# Variants of an antibody Fv against a Lactobacillus HicB-like antitoxin

The binder covers a surface of strands, an adjoining helix and lysine-bearing loops on a Lactobacillus HicB-like antitoxin domain-containing protein. All structures and binding outcomes here are computational estimates, and none has been measured.

Target sequence: MNHKIVTYPAIFKPLENDVYVISFPDVKGAITEGQGLKDAMKMAADTLASRLYNKEKLPKSSNPKDIKTADDGSFVASVSADLTEAYRDRIDYQI

Starting Fv: VH: QVQLVQSGAEVKKPGASVKVSCKASGYTFLLHEINWVRQAPGQGLEWMGDITPALDDTQYDKKFQGRVTMTRDTSISTAYMELSRLRSDDTAVYYCARFGFRRAWYDPRAVWGQGTTVTVSS VL: DIQMTQSPSFLSASVGDRVTITCRASQGVDNELAWYQQKPEKAPKRLIYAASNLESGVPSRFSGSGSGTEFTLTISSLQPEDFATYYCQQLEYLPFTFGQGTKLEIK

The predicted pose of the binder on its target:
């Protein structure tokens, strides 16, 4: 079975206590937080999937090099999400 | 448990400004937009704008651009909406709200403040 | 701006009736549509989000359907506490506009 994997650039903004706020310039309403970078990557992928799993048309993905960040320790990283798994989970479990 | 509590009613004269506060509790204030919606007497709901607390990022309906300022103080989990150059047709109940749409399957709950009545009369 | 038009603007119904309220968007809003109930002098209460998802704590007699430009809110068996004004709101494009409202009154 082929899974639909999408990849979008995300901005990771560091806050106090090793917290990151993650936002997706290309994906309206996709913002979350994580405690430490490993958790932040997981939360980013989950949030990306939650916004896109049932969209009829996916937004265009920007080149990470074209994303501007504030001078506050923010950085860009690519985040991938499995939309096939996300759709299946939403349908099966009724959020 | 999840709660938005707004400041009390205000009576203003035309030309003045009003600043309404909205204190959040019971959830992670930083991650959820605070939306401002108003309702004139006997009328429908009108979205004014929002703020994303973690980013200090605001979006305004063009109708209010130039007159509205939305801010927050993350240390006390409080959002603010200030409307300037008040007119009589700004008389309304002003609500703050969390819509929750960006985290649909983790915590999708919507929460509204109790409303703040602002009366503008000469 | 996306115009949200509700139909009907006013509805008179009896307890036990099945009630349907329609919301039409001036352009497609995917599934980014919410339904609200508002009683006099109270804040709105969200019933449905993302077109068809029932808010926690909302009775199962409420349901939502639709996508794109046409959406419906259905109350399968009207109860006395359901007499209120109902609003739809689109959340796909700024500004996040509301419909004009549907007032549901007891017959």
């Amino acid at each position: 079975m082929n899974h639909k994997i999408v990849t979008y650039p995300a901005i990771f903004k560091p806050l106090e206590n090793d917290v990151y706020v993650i936002s997706f310039p290309d994906v309206k309403g996709a913002i979350t937080e994580g405690q430490g970078l490993k958790d932040a990557m997981k939360m980013a992928a989950d949030t990306l999937a939650s916004r896109l799993y049932n969209k009829e048309k996916l937004p265009k993905s920007s080149n990470p090099k074209d994303i501007k960040t504030a001078d506050d320790g923010s950085f860009v990283a690519s985040v991938s999400a499995d939309l096939t798994e996300a759709y299946r989970d939403r349908i099966d479990y009724q959020i | 448990q999840v709660q938005l509590v707004q400041s009390g009613a205000e009576v203003k004269k035309p030309g003045a400004s009003v600043k309404v506060s909205c204190k959040a509790s019971g959830y992670t204030f930083l991650l959820h937009e605070i939306n401002w919606v108003r309702q004139a007497p006997g009328q429908g709901l009108e979205w004014m704008g929002d703020i994303t607390p973690a980013l200090d990022d605001t979006q305004y309906d063009k109708k209010f651009q130039g007159r509205v300022t939305m801010t927050r103080d993350t240390s006390i989990s409080t959002a603010y909406m200030e409307l300037s150059r008040l007119r009589s047709d700004d008389t309304a109940v002003y609500y703050c709200a969390r819509f929750g749409f960006r985290r649909a399957w983790y915590d999708p709950r919507a929460v509204w403040g109790q409303g703040t009545t602002v009366t503008v009369s000469s | 701006d996306i115009q949200m038009t509700q139909s009907p603007s006013f509805l008179s119904a009896s307890v036990g009736d099945r009630v349907t309220i329609t919301c039409r968007a001036s352009q497609g809003v995917d599934n980014e549509l919410a339904w609200y109930q508002q009683k006099p002098e109270k804040a709105p209460k969200r019933l449905i989000y993302a077109a068809s998802n029932l808010e926690s704590g909302v009775p199962s007699r409420f349901s939502g359907s639709g996508s794109g430009t046409e959406f419906t809110l259905t109350i399968s068996s009207l109860q006395p506490e359901d007499f209120a004004t109902y609003y739809c709101q689109q959340l796909e494009y700024l500004p996040f506009t509301f419909g004009q409202g549907t007032k549901l009154e007891i017959k």

Numbering is sequential along each chain. The prefixes H: and L: mark the binder's heavy and light chains, and unprefixed residues belong to the target. Each step modifies the template, the best design so far.

## Step 1: H:Leu55 to Tyr, L:Glu92 to Gln

H:Leu55 rests on Ile31, and L:Glu92 forms a salt bridge with Lys55. Applied to this binder, the changes are predicted to be detrimental to binding. The variant cannot be placed reliably, so its contacts offer no explanation.

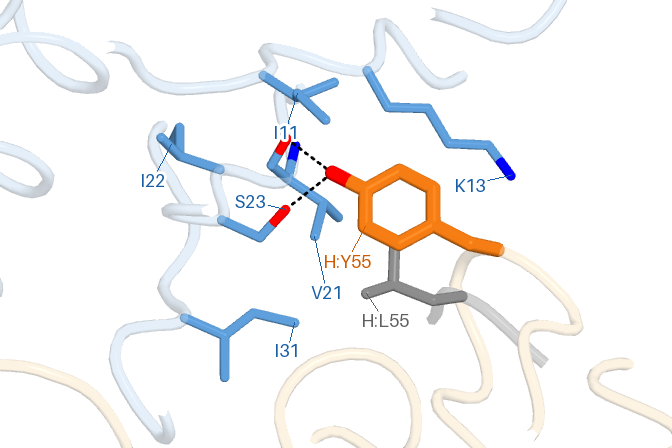
H:Leu55 (gray) to Tyr (orange), with target residues Ile11, Ser23 and Ile31 (blue). Here and below, any dashes link polar atoms that lie close in one sampled model; the discussion ignores those that don't recur across predictions.

## Step 2: H:Arg102 to Phe, L:Glu32 to Trp

H:Arg102 grazes Gly29, Ser50 and Arg51, while L:Glu32 pairs with Arg51. In this variant, predicted recognition is poorer than in the template. The pose is uncertain, but losing the salt bridge may contribute.

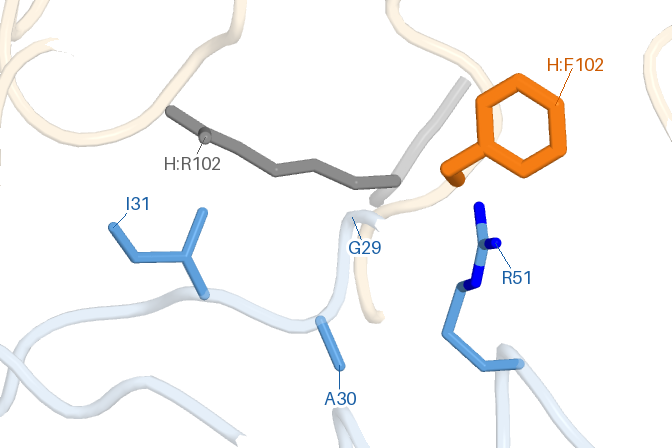
H:Arg102 to Phe, with Gly29, Ile31 and Arg51.

## Step 3: H:Arg102 to Pro, H:Arg103 to Val, H:Ala104 to Pro

In CDR-H3, H:Arg102 skims Gly29, Ser50 and Arg51, H:Arg103 skims Ile31 and Met43, and H:Ala104 has no steady partner. This binder is computed to bind far more strongly and becomes the template.

The pose shifts, setting H:Val103 against Arg51 and H:Pro104 against Ser50, with H:Pro102 still marginal. H:Leu55 now meets Ile11 and Ser23, and H:Glu33 meets Ile31. The prolines may stiffen the loop, and removing the arginines may ease repulsion near Arg51.

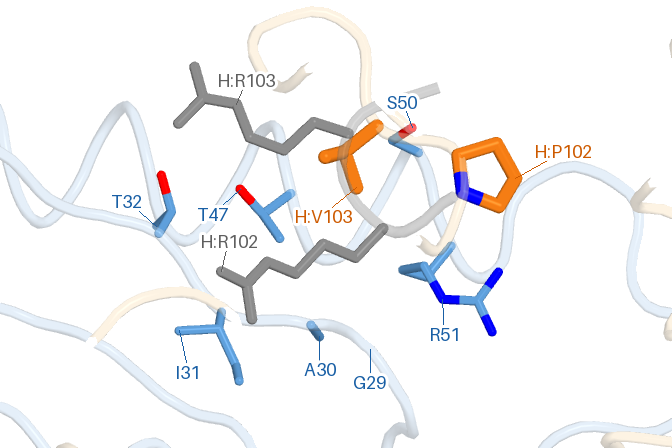
H:Arg103 to Val and H:Arg102 to Pro, with Thr47, Ser50 and Arg51.

## Step 4: H:Leu31 to Val, L:Asp30 to Arg

H:Leu31 covers Val21, Thr32 and Glu33. L:Asp30 lies against Lys55 and hydrogen-bonds to the Glu56 backbone. The variant is expected to lose much affinity. No dependable pose emerges, though valine has less reach and arginine may repel nearby lysines.

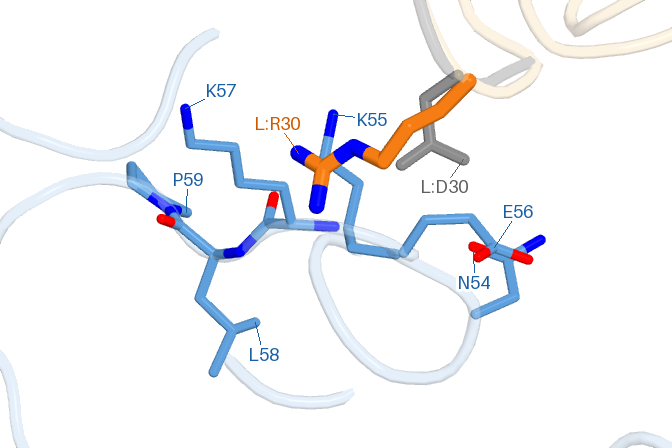
L:Asp30 to Arg, laid onto the template's pose, with Lys55, Glu56 and Lys57.

## Step 5: H:Leu31 to Ser, H:Gln59 to Asp

H:Leu31 sits on Val21, Thr32 and Glu33, whereas H:Gln59 hardly reaches Lys28. These changes are predicted to impair binding. H:Asp59 gains a salt bridge with Lys28, but H:Ser31 makes only faint contact, and H:Ala54 loses its backbone hydrogen bond to Lys13. The losses on the strands seemingly outweigh the new charge pair.

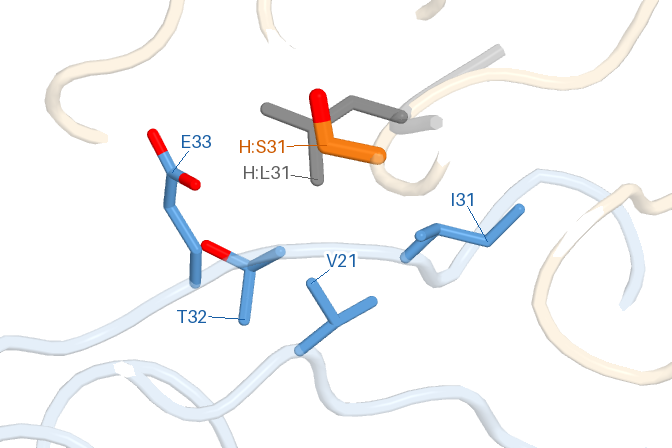
H:Leu31 to Ser, with Val21, Thr32 and Glu33.

## Step 6: H:Leu55 to Lys, H:Val103 to Pro, L:Asp30 to Ser

H:Leu55 contacts Ile11 and Ser23, H:Val103 contacts Arg51, and L:Asp30 engages Lys55 and Glu56. Modelled recognition is poorer than in the template.

In a shifted pose, H:Lys55 pairs with Asp26, H:Pro103 meets Thr47, and L:Ser30 only brushes Asn54. Packing on Ile31 and Glu33 diminishes, suggesting that the new contacts displace more useful ones.

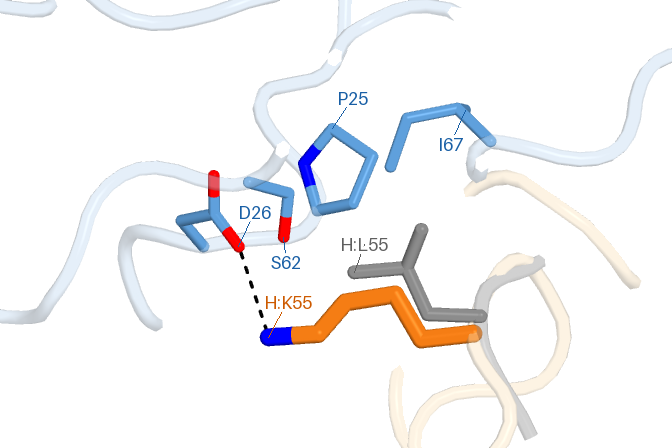
H:Leu55 to Lys, with the template laid onto the new pose beside Pro25, Asp26 and Ile67.

## Step 7: H:Phe101 to Trp, H:Tyr106 to Phe, L:Glu32 to Ser

H:Phe101 lies on Lys28, Gly29 and Arg51, H:Tyr106 grazes the strand around Thr32, and L:Glu32 forms salt bridges with Arg51 and Lys55. This binder is computed to bind far more weakly. The aromatic replacements keep similar contacts, while L:Ser32 offers only a hydrogen bond to Lys55. The missing salt bridges are the likeliest cause, although that change is not isolated.

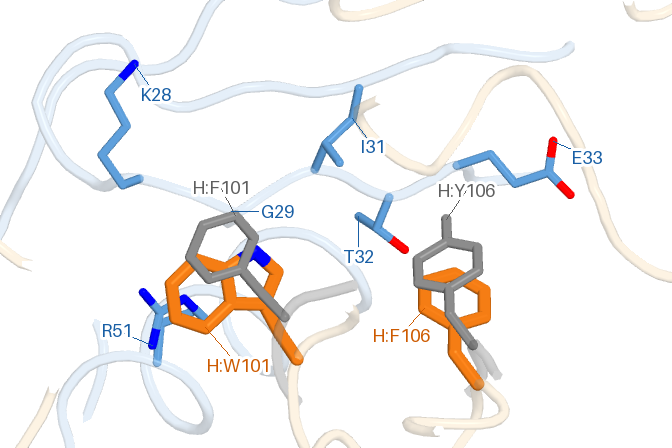
H:Phe101 to Trp and H:Tyr106 to Phe, with Lys28, Gly29, Thr32 and Arg51.

## Step 8: H:Pro102 to Gln, L:Asp30 to Trp

H:Pro102 skims Ser50 and Arg51, and L:Asp30 engages Lys55 and the Glu56 backbone. The variant is expected to suffer a large loss of affinity. L:Trp30 rests on Glu56 and Lys57 without a backbone hydrogen bond. H:Gln102 stays marginal and H:Val103 loses its packing against Arg51, perhaps because proline helps shape the loop.

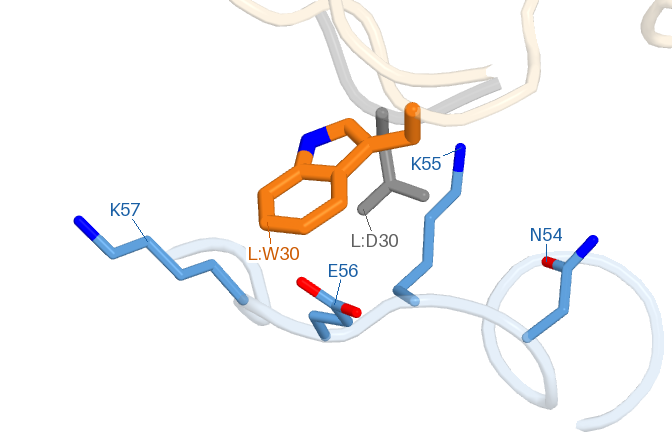
L:Asp30 to Trp, with Lys55, Glu56 and Lys57.

## Step 9: H:Val103 to Gly, H:Trp105 to Gly, L:Asp30 to Gly

H:Val103 meets Arg51, and L:Asp30 meets Lys55 and Glu56. H:Trp105 covers Met43, Asp46 and Thr47 and hydrogen-bonds to Thr32. The glycines are predicted to be detrimental to binding. They retain only a faint contact, from H:Gly103 to Ser50, so lost packing and added flexibility are plausible causes.

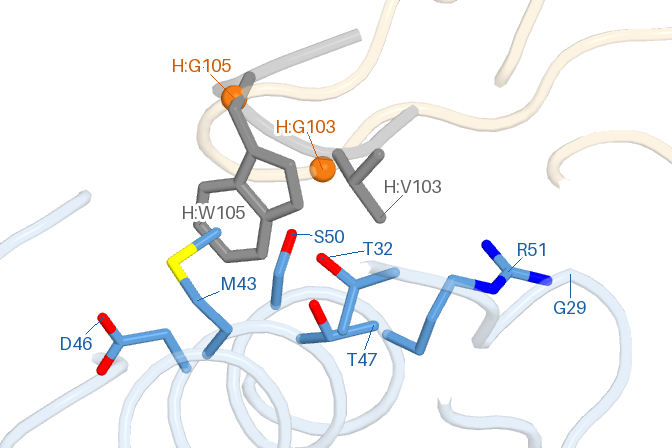
H:Trp105 to Gly and H:Val103 to Gly, with Met43, Thr47 and Arg51.

## Step 10: H:Leu55 to Ile, H:Tyr106 to Val

H:Leu55 rests on Ile11 and Ser23, while H:Tyr106 brushes Ile31, Thr32 and Glu33. Predicted recognition is greatly improved, and both changes carry forward.

The replacements make similar contacts, which do not explain so large a gain. Elsewhere, H:Leu30 reaches Leu15 and H:Glu33 engages Lys28 and the Gly29 backbone, while hydrogen bonds to Lys13 and Thr32 disappear. The β-branched side chains may let the loops settle differently.

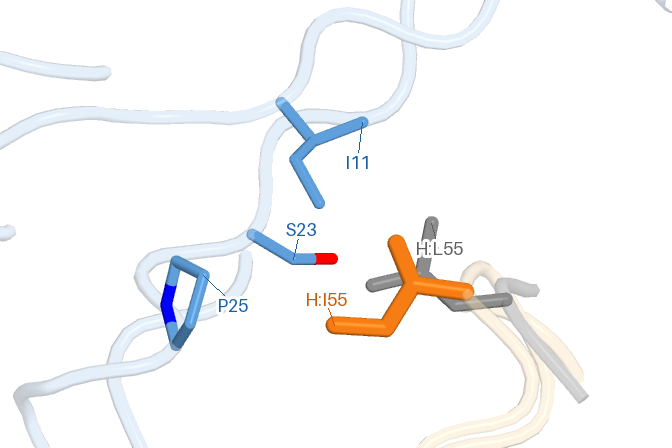
H:Leu55 to Ile, with Ile11, Ser23 and Pro25.

## Step 11: H:Thr52 to Asn, L:Asp30 to Tyr

H:Thr52 scarcely reaches Ser23 and Ile31, and L:Asp30 hydrogen-bonds to the Glu56 backbone. This binder is computed to bind more strongly and becomes the template.

H:Asn52 hydrogen-bonds to Ser23. L:Tyr30 lies along Lys55 and bonds to the Lys57 backbone, while L:Asn31 gains a hydrogen bond to Asn54. Better polar pairing at either site could account for the gain.

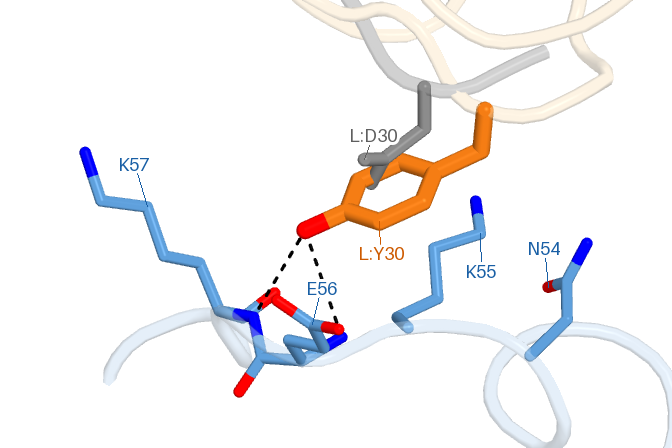
L:Asp30 to Tyr, with Asn54, Lys55 and Lys57.

## Step 12: H:Val106 to Ile, L:Tyr93 to Phe

H:Val106 sits on Thr32, and L:Tyr93 grazes Lys57. The variant is expected to keep roughly the affinity of the template, which is retained. H:Ile106 still meets Thr32 and L:Phe93 has no steady partner, suggesting that neither the extra carbon nor the hydroxyl matters much.

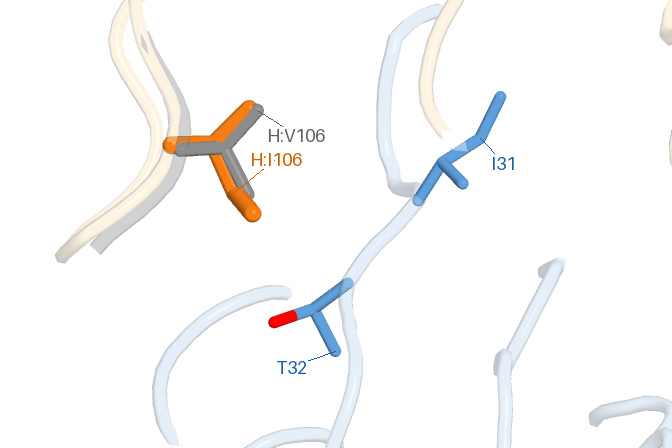
H:Val106 to Ile, with Ile31 and Thr32.

## Step 13: H:Ala54 to Thr, L:Tyr30 to Asn

H:Ala54 skims Lys13, Val21 and Ser23, while L:Tyr30 holds Lys55 and the Lys57 backbone. These changes are predicted to impair binding. H:Thr54 packs against Lys13 and Val21, but L:Asn30 only brushes the Lys55 loop. The looser hold there probably outweighs the added packing.

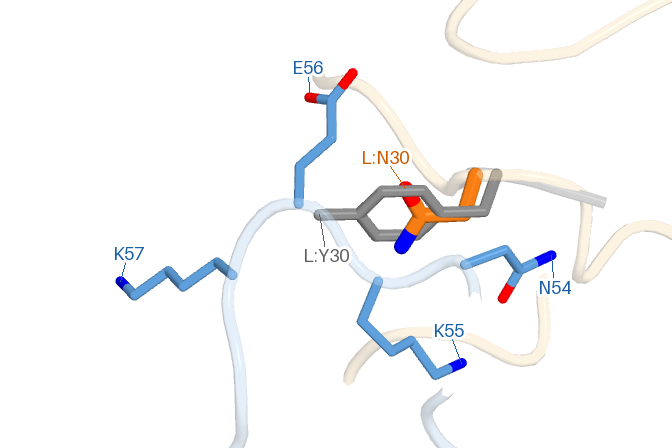
L:Tyr30 to Asn, with Asn54, Lys55 and Lys57.

## Step 14: H:Asn52 to Ile, H:Val103 to Asp

H:Asn52 bonds to Ser23, and H:Val103 rests on Thr47 and Arg51. Modelled recognition is far poorer than in the template. H:Ile52 loses the hydrogen bond. H:Asp103 bonds to Thr47 and Ser50, but H:Pro104 loses its packing against Ser50. Stripping water from a carboxylate that gains no salt bridge may add to the cost.

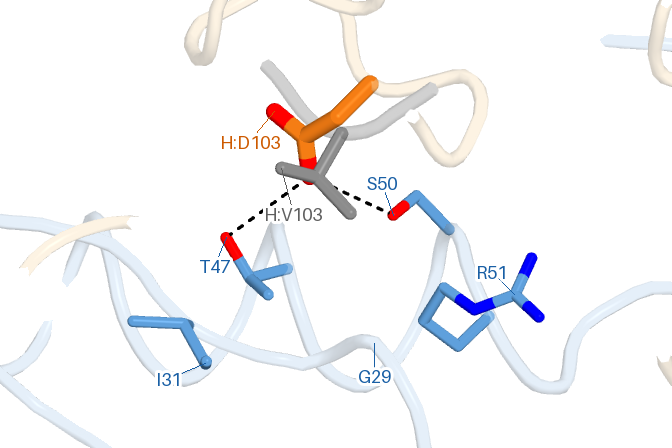
H:Val103 to Asp, with Thr47, Ser50 and Arg51.

## Step 15: H:Asn52 to Leu, H:Trp105 to Gly, L:Tyr30 to Asp

H:Asn52 bonds to Ser23, H:Trp105 covers Met43, and L:Tyr30 engages Lys55 and Lys57. This binder is computed to bind more weakly. H:Leu52 trades the hydrogen bond for packing against Ile31, and H:Gly105 loses contact. L:Asp30 bonds to the Glu56 backbone but sits near that residue's like charge. Any of these could contribute.

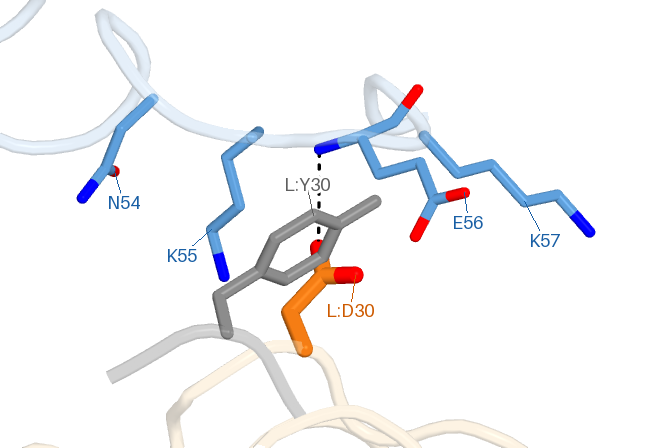
L:Tyr30 to Asp, with Lys55, Glu56 and Lys57.

## Step 16: H:Glu33 to Tyr, H:Val106 to Asn

H:Glu33 forms a salt bridge with Lys28 and touches Ile31, while H:Val106 meets Thr32. The variant is expected to have about the same affinity, and the template stands. H:Tyr33 spans Lys28, Gly29 and Ile31 and bonds to the Gly29 backbone, and H:Asn106 bonds to the Ile31 backbone. These contacts may offset the lost salt bridge.

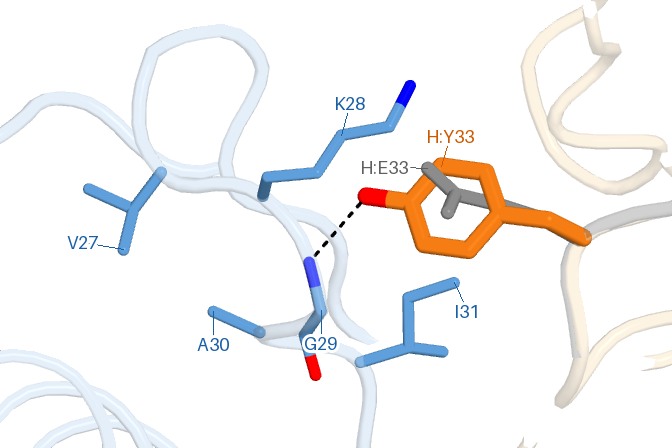
H:Glu33 to Tyr, with Lys28, Gly29 and Ile31.

## The resulting design and the target's preferences

The best design combines steps 3, 10 and 11 and is predicted to bind far more strongly than the start, with a confidently modelled interface.

Final Fv: VH: QVQLVQSGAEVKKPGASVKVSCKASGYTFLLHEINWVRQAPGQGLEWMGDINPAIDDTQYDKKFQGRVTMTRDTSISTAYMELSRLRSDDTAVYYCARFGFPVPWVDPRAVWGQGTTVTVSS VL: DIQMTQSPSFLSASVGDRVTITCRASQGVYNELAWYQQKPEKAPKRLIYAASNLESGVPSRFSGSGSGTEFTLTISSLQPEDFATYYCQQLEYLPFTFGQGTKLEIK

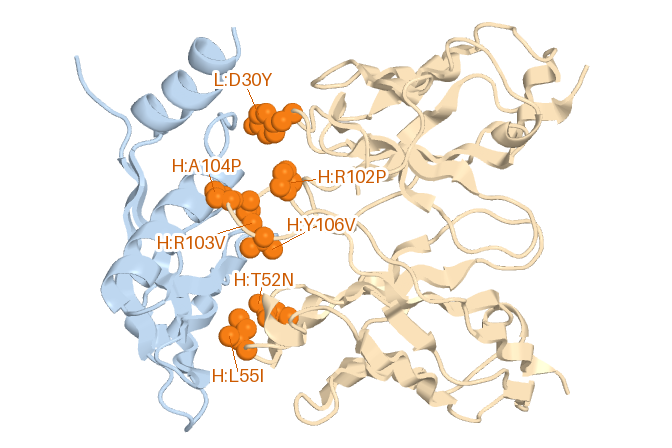
The final complex, with the target pale blue, the binder pale orange and side chains that differ from the start as orange spheres.

Because changes come in groups, preferences at single positions are inferences. On the strands, the predictions favor aliphatic packing from H:Leu30, H:Leu31 and H:Ile55, with H:Asn52 hydrogen-bonding to Ser23. Along the helix, they favor a nonpolar, proline-braced CDR-H3, with H:Phe101 and H:Val103 against Arg51, H:Pro104 against Ser50 and H:Trp105 against Met43.

Basic residues are matched by acids: L:Glu32 for Arg51 and Lys55, L:Glu92 for Lys55, and H:Asp50 and H:Glu33 for Lys28, although tyrosine appears tolerable at H:33. The Lys55 loop suits L:Tyr30, which both packs and hydrogen-bonds, while H:106 accepts valine, isoleucine or asparagine. The predictions disfavor shortening H:Leu31, placing aliphatic residues at H:52, putting charge at H:103, stripping CDR-H3 side chains to glycine, and removing the acids at L:32 and L:92.